A Minibinder on the Surface of a CheX-like Domain

The surface our binder covers combines a hydrophobic helical patch, an acidic ridge, and exposed strands joined by a proline-rich loop. It belongs to a chemotaxis phosphatase CheX-like domain-containing protein from Eubacteriales.

Here is the target: MNNKYINGFIQAIATVFESFSGRRINCRQVNCISKNNCANDILVMIGLIGDVNGSFYMSMNAEIGQQLASELLGGIEINEVDELVASAVSELCNMIIGNACSAISSDSVHVDITPPTVMLGEQAEYNDENTFYNIPVELEQLGIIDFDLNLKTA

And here is the 66-residue starting binder: MREALERFRGYLEARIRQHFDYSFRELRKFGVRTPAEAERILTGDVNYVYLLKAYDEVERMLEAMN

The two are predicted to dock like this:
């Protein structure tokens, strides 16, 4: 880990998933990437604006999204990626961002967030020419969720 | 199940409010002056509509449990 903000995000991811679903997580090798396209079924983006500017992306396949949404809704069976899945994964992304920003924030550091933007299916693509830290996170018995983070101090 | 749905409904209410407040702030830069004008524009925002649809569905689920 080469950036104190990245460690804060990794800690936030762990806290949210362990607290929310009781799943242990394994953060794999963090990579530096340039993203042109995304092939995942579900993509969530939150923008950060303020003393720290940037973009936070969370992406996963449909099966992972459906399972997480089912868990958030108390075990309701979910058989397709729909508005419940979109809203649930967006809320998880919000929980992670809120936790990460709380861990980083101080009296001298203020960050605002945008509403989440969800992109589904073949529409789940973006072309962002910034460099990102890719944080692949393995969720116990469920699979891998990709987090991509670009942060710049203002 | 009921507790999870009630909690998720609370999350949806917060996210609908967050989305509206952010969008209205941005729309004011383009001359949109009232909440009613902003709401009309947001009916074309797919992510806002997803939140409203999810809220309605959760409300229906909770009503069915009474």
């Amino acid at each position: 880990m080469n950036n104190k903000y990245i460690n804060g995000f990794i800690q936030a991811i762990a806290t949210v998933f362990e607290s929310f679903s009781g799943r242990r997580i394994n953060c794999r090798q963090v990579n530096c990437i340039s993203k042109n396209n995304c092939a995942n079924d579900i993509l969530v983006m939150i923008g950060l604006i303020g003393d720290v500017n940037g973009s936070f992306y969370m992406s996963m396949n449909a099966e992972i999204g459906q399972q997480l949404a089912s868990e958030l809704l108390g075990g309701i069976e979910i058989n397709e990626v729909d508005e419940l899945v979109a809203s649930a994964v967006s809320e998880l992304c919000n929980m992670i961002i809120g936790n990460a920003c709380s861990a980083i924030s101080s009296d001298s550091v203020h960050v605002d967030i945008t509403p989440p933007t969800v992109m589904l299916g073949e529409q789940a693509e973006y072309n962002d020419e910034n460099t990102f830290y890719n944080i692949p996170v393995e969720l116990e018995q469920l699979g891998i969720i990709d987090f991509d983070l670009n942060l710049k101090t203002a | 199940m009921r507790e999870a749905l009630e909690r998720f409904r609370g999350y949806l209410e917060a996210r609908i409010r967050q989305h509206f407040d952010y969008s209205f702030r941005e729309l004011r830069k383009f001359g949109v002056r009232t909440p009613a004008e902003a709401e009309r524009i947001l009916t074309g925002d797919v992510n806002y509509v997803y939140l409203l649809k999810a809220y309605d569905e959760v409300e229906r689920m909770l009503e069915a449990m009474n």

The binder's first helix runs from the target's L72 and L73, past E91, to P115 and D112. Its third helix reaches from the target's V118 to E83 and L84. Every structure and outcome we discuss is a computer prediction of binding, with nothing measured. Each candidate is made from, and compared with, the best design so far, which we call the parent.

We begin with Y to F at position 11 and Y to W at position 22, both in the first helix. The modelled interface improves. F11 keeps the tyrosine's contacts with the target's E91 and M95, while W22 extends beyond T114 and P115 to I49, D112 and I113. The larger ring plausibly covers more surface, though we cannot divide the credit. Both edits are carried forward.

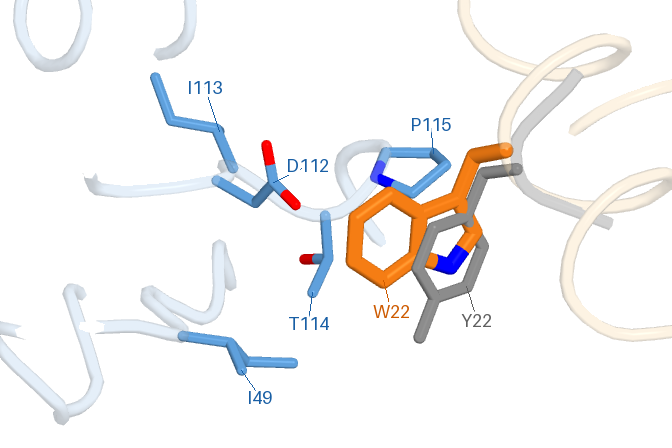
Y to W at position 22 beside the target's I49 and D112 to P115, with the old side chain gray, the new one orange and target residues blue. Each close-up shows one of several predicted models, with close polar atoms joined by dashes; some don't hold up in repeat predictions, and the text doesn't count them.

Next comes E to R at position 57, in the third helix. The predicted effect is strongly positive. The glutamate lay against the target's L84, close to an acidic ridge. Arginine keeps that contact and forms salt bridges with D82 and E83, although the binder's A54 loses touch with L84. Complementary charge is the likely explanation, and this candidate becomes the parent.

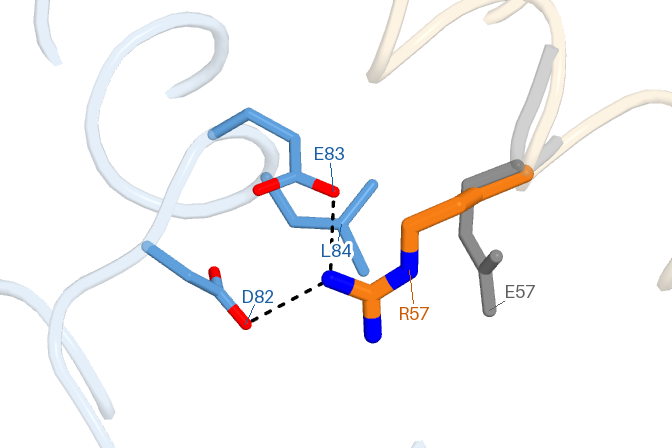
E to R at position 57, with the target's D82, E83 and L84.

Now take L to D at position 5 with L to R at position 51. The modelled interface deteriorates sharply, and the binder has no reliable placement. In the parent, L5 rests against the target's L73 and I76, and L51 grazes S87. Either new charge could be poorly accommodated, and we keep neither.

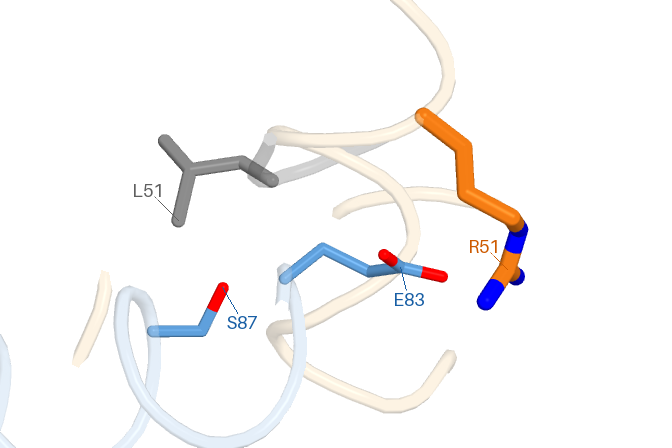
L to R at position 51, overlaid on the parent's pose near the target's E83 and S87.

Another candidate pairs L to F at position 5 with L to Y at position 12. This is expected to reduce affinity greatly. L5 meets the target's L73 and I76, while L12 only brushes S87. The rings may crowd the interface or the binder's own core, but without a dependable pose we cannot tell.

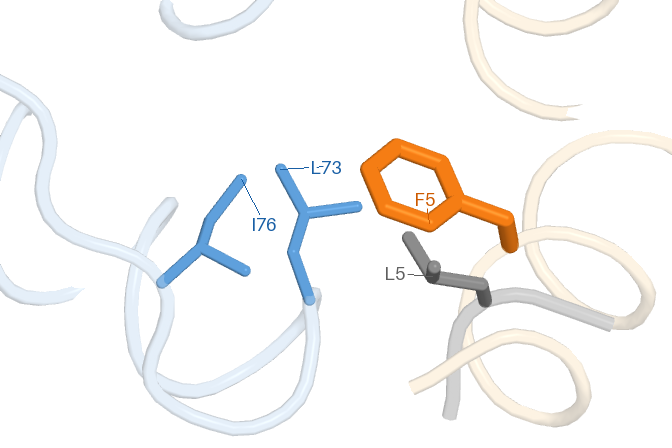
L to F at position 5, with the target's L73 and I76.

K to R at position 53, in the third helix, is predicted to be neutral. Both positively charged side chains lie against the target's E83, and arginine gains no new partner. The parent stands.

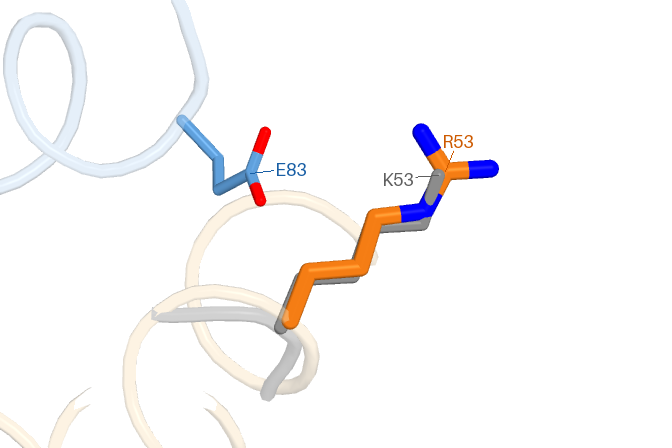
K to R at position 53, beside the target's E83.

Consider R to K at position 7 together with A to D at position 54. The predicted effect is strongly negative, and the docking becomes uncertain. R7 only skims the target's F20 and L72, whereas A54 sits against E83. An aspartate beside that glutamate is the natural suspect, although it is never tested alone.

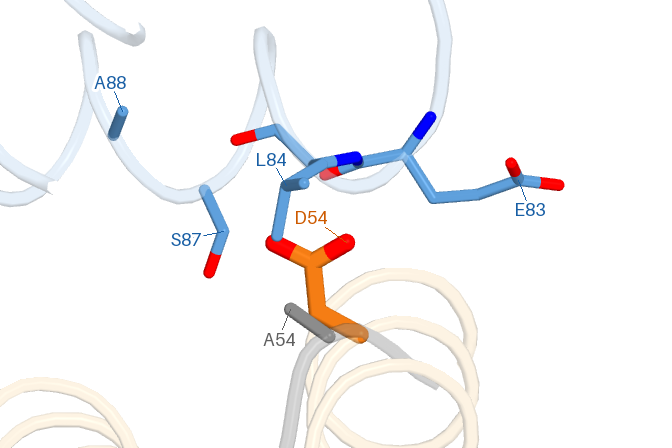
A to D at position 54, with the target's E83, L84, S87 and A88.

We turn to A to L at position 4 and Y to R at position 50. Together they are expected to enhance affinity. Position 4 shifts its contact from the target's L73 to G74. R50 retains the tyrosine's contacts with E83 and L120, gives up A86, and gains a hydrogen bond to the V118 backbone. That bond and a positive charge near the ridge may help, but so may the leucine. Both edits enter the parent.

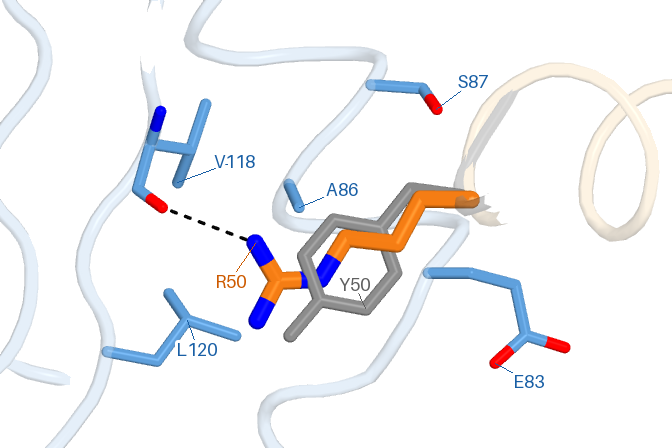
Y to R at position 50, with the target's E83, A86, S87, V118 and L120.

With F to N at position 11 and R to V at position 50, the modelled interface deteriorates markedly. In this parent F11 touches the target's F20 and E91. Asparagine keeps only E91, and the binder's R7 also loses F20. Valine still meets E83, but misses L120 and cannot donate a side-chain hydrogen bond to V118. Both replacements appear to lack reach.

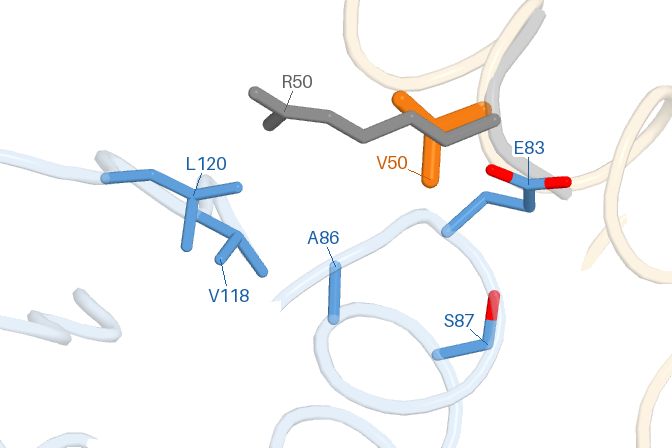
R to V at position 50, with the target's E83, A86, S87, V118 and L120.

L to K at position 5 leaves predicted affinity about the same. Lysine preserves the contact with the target's L73 and adds a hydrogen bond to its backbone, while the binder's M1 loses G74. So this position can accept a charge, perhaps because lysine's long hydrocarbon stem stands in for leucine. We retain L5.

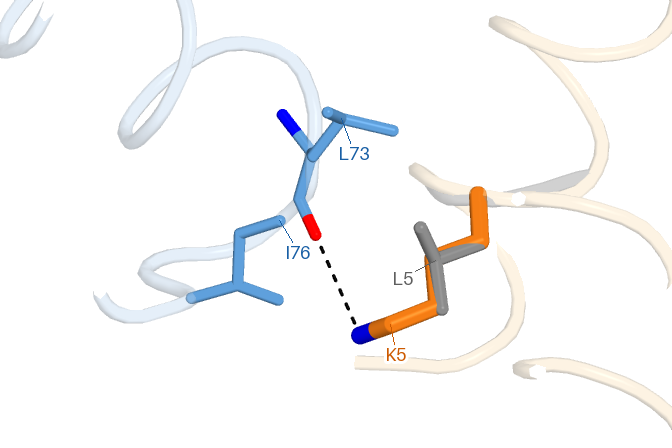
L to K at position 5, with the target's L73 and I76.

R to Y at position 57 is predicted to be highly deleterious. No convincing binding arrangement emerges. Tyrosine could in principle cover the target's L84, but it cannot replace the salt bridges to D82 and E83, which probably explains the loss.

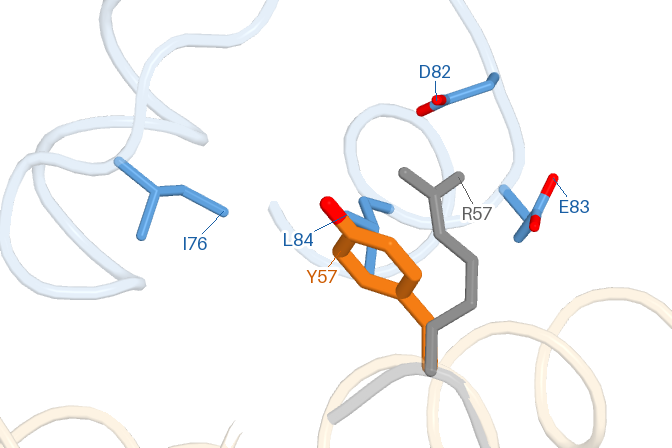
R to Y at position 57, overlaid on the parent's pose near the target's I76 and D82 to L84.

Further along the third helix, we combine V to A at position 58 with M to F at position 61. The predicted effect is large and negative. A58 loses valine's faint contacts with the target's L73 and L84. Yet F61 keeps I76 and adds L84, and the binder's L5 gains I76. These contacts do not explain the outcome, and added contacts are evidently no guarantee of improvement.

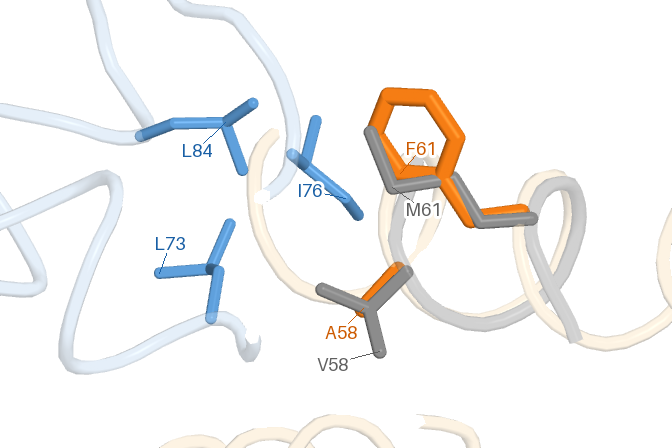
V to A at position 58 and M to F at position 61, with the target's L73, I76 and L84.

K to R at position 53 returns, now on the current parent. The modelled interface is essentially unchanged. Either residue again touches the target's E83, and lysine stays.

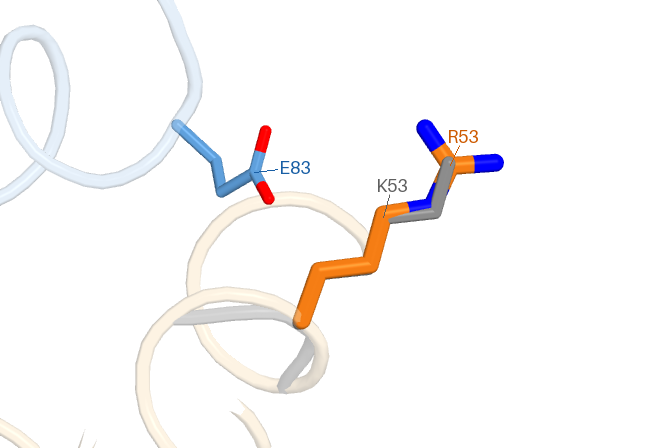
K to R at position 53, next to the target's E83.

What about H to Y at position 19 with N to L at position 47? Predicted affinity falls steeply, and the binder's placement is unresolved. H19 lies against the target's P115, while N47 touches T117 and hydrogen bonds to the V118 backbone. Leucine's side chain cannot make such a bond, and tyrosine may be too bulky; either could be responsible.

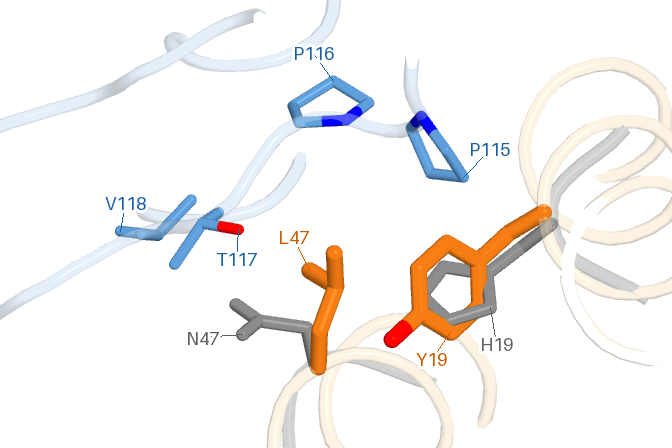
H to Y at position 19 and N to L at position 47, overlaid on the parent's pose along the target's P115 to V118.

In the first helix, L to I at position 4 comes with F to Y at position 8. The pair is predicted to be strongly deleterious, leaving no trustworthy pose. L4 touches the target's G74, and F8 nestles among L72, L73, S87 and A88. Burying a hydroxyl there could be costly, though isoleucine's branching may also disturb the helix.

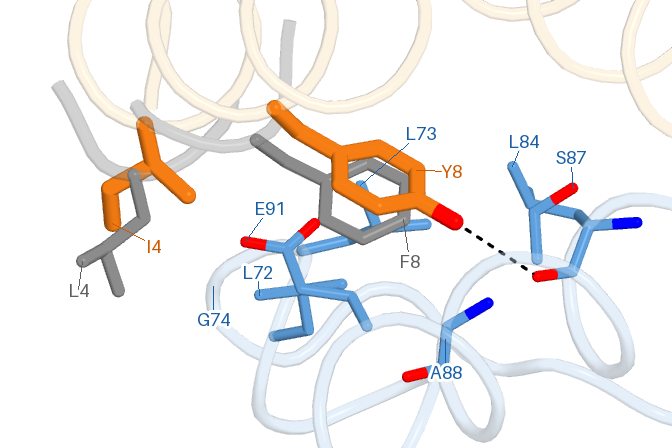
L to I at position 4 and F to Y at position 8, with the target's L72, L73, L84, S87 and A88.

The next candidate carries N to Q at position 47 and R to S at position 57. The modelled interface deteriorates substantially. Glutamine preserves the contact with the target's T117 and the bond to V118, while the binder's R50 trades L120 for A86. Serine keeps L84 but loses the salt bridges to D82 and E83, which seems the likelier cause.

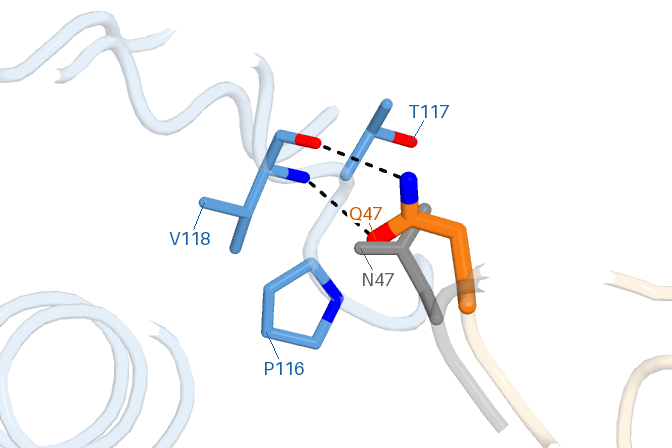
N to Q at position 47, with the target's P116, T117 and V118.

R to P at position 7 with R to V at position 57 is expected to reduce affinity severely. The model cannot place this binder with confidence. Proline may distort the first helix where R7 meets the target's F20, and valine has no charge to offer D82 and E83.

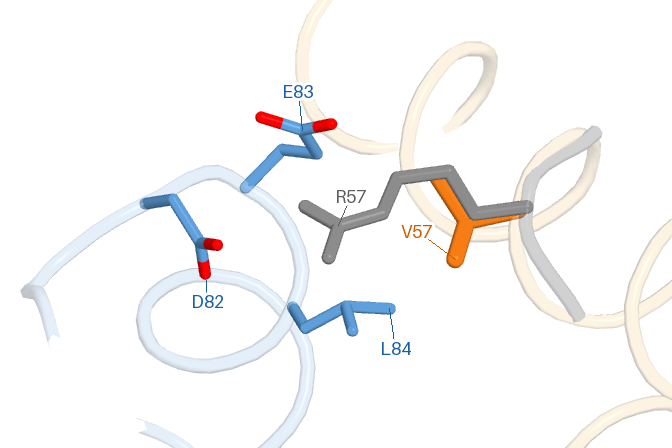
R to V at position 57, overlaid on the parent's pose near the target's D82, E83 and L84.

For L to M at position 12 and R to D at position 50, the predicted effect is strongly negative. The complex has no well-defined arrangement. L12 hardly reaches the target's S87, whereas R50 meets E83, L120 and the V118 backbone. Aspartate would plausibly forfeit that hydrogen bond and repel E83, though methionine may contribute too.

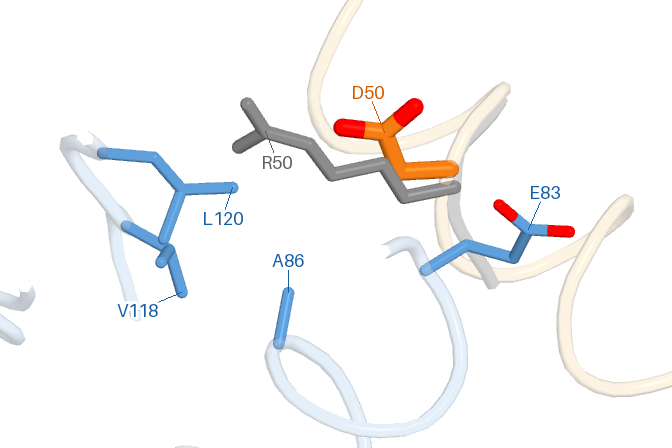
R to D at position 50, overlaid on the parent's pose near the target's E83, A86, V118 and L120.

We then pair L to Q at position 51 with R to H at position 57. The modelled interface deteriorates badly, with no dependable docking. L51 makes only glancing contact with the target's S87, but may support the binder's fold. Histidine, shorter than arginine and mostly uncharged, is probably a poor partner for D82 and E83.

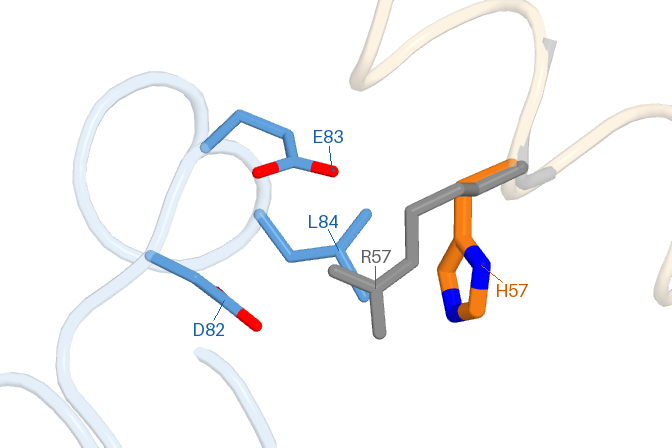
R to H at position 57, overlaid on the parent's pose near the target's D82, E83 and L84.

F to L at position 8, on its own, is predicted to be highly deleterious. The binder again lacks a reliable placement. Leucine is hydrophobic too, which suggests that the site formed by the target's L72, L73, S87 and A88 needs phenylalanine's size and flat shape.

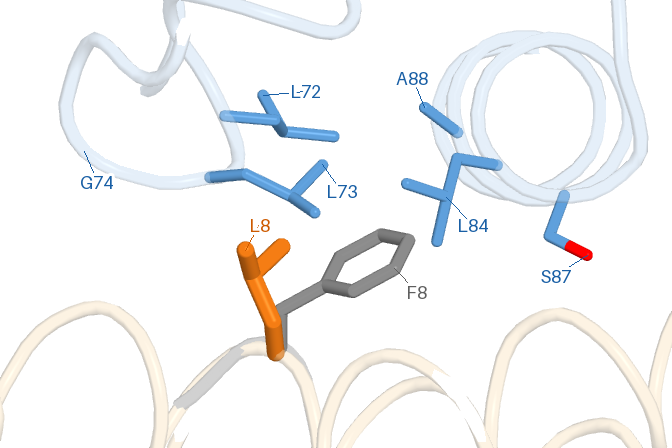
F to L at position 8, overlaid on the parent's pose near the target's L72, L73, S87 and A88.

The best design is therefore the parent carrying L4, F11, W22, R50 and R57. Its interface is confidently modelled, and it is predicted to bind far better than the start.

Here is its sequence: MRELLERFRGFLEARIRQHFDWSFRELRKFGVRTPAEAERILTGDVNYVRLLKAYDRVERMLEAMN

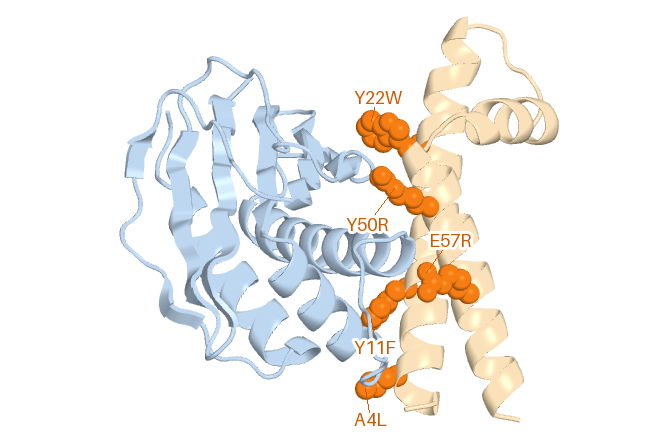
The final complex, with the target pale blue, the binder pale orange and side chains that differ from the start as orange spheres.

So what does this target want? The predictions most clearly favor arginine at binder position 57, facing the target's D82 and E83, and phenylalanine at position 8, against L72 and L73. With less certainty, since the evidence comes from paired edits, they favor leucine at 4, phenylalanine at 11, tryptophan at 22 beside the proline-rich loop, and hydrogen-bond donors at 47 and 50 for the V118 backbone. The binder's R15 and R25 keep salt bridges to the target's E91 and D112, but are never varied.

There is latitude at position 5, for leucine or lysine, and at 53, for lysine or arginine. The predictions argue against giving up the charge at 57 or altering the ring at 8, and more tentatively against acids at 50 and 54, proline within the first helix, and changes to the lightly contacting L12, L51 and V58.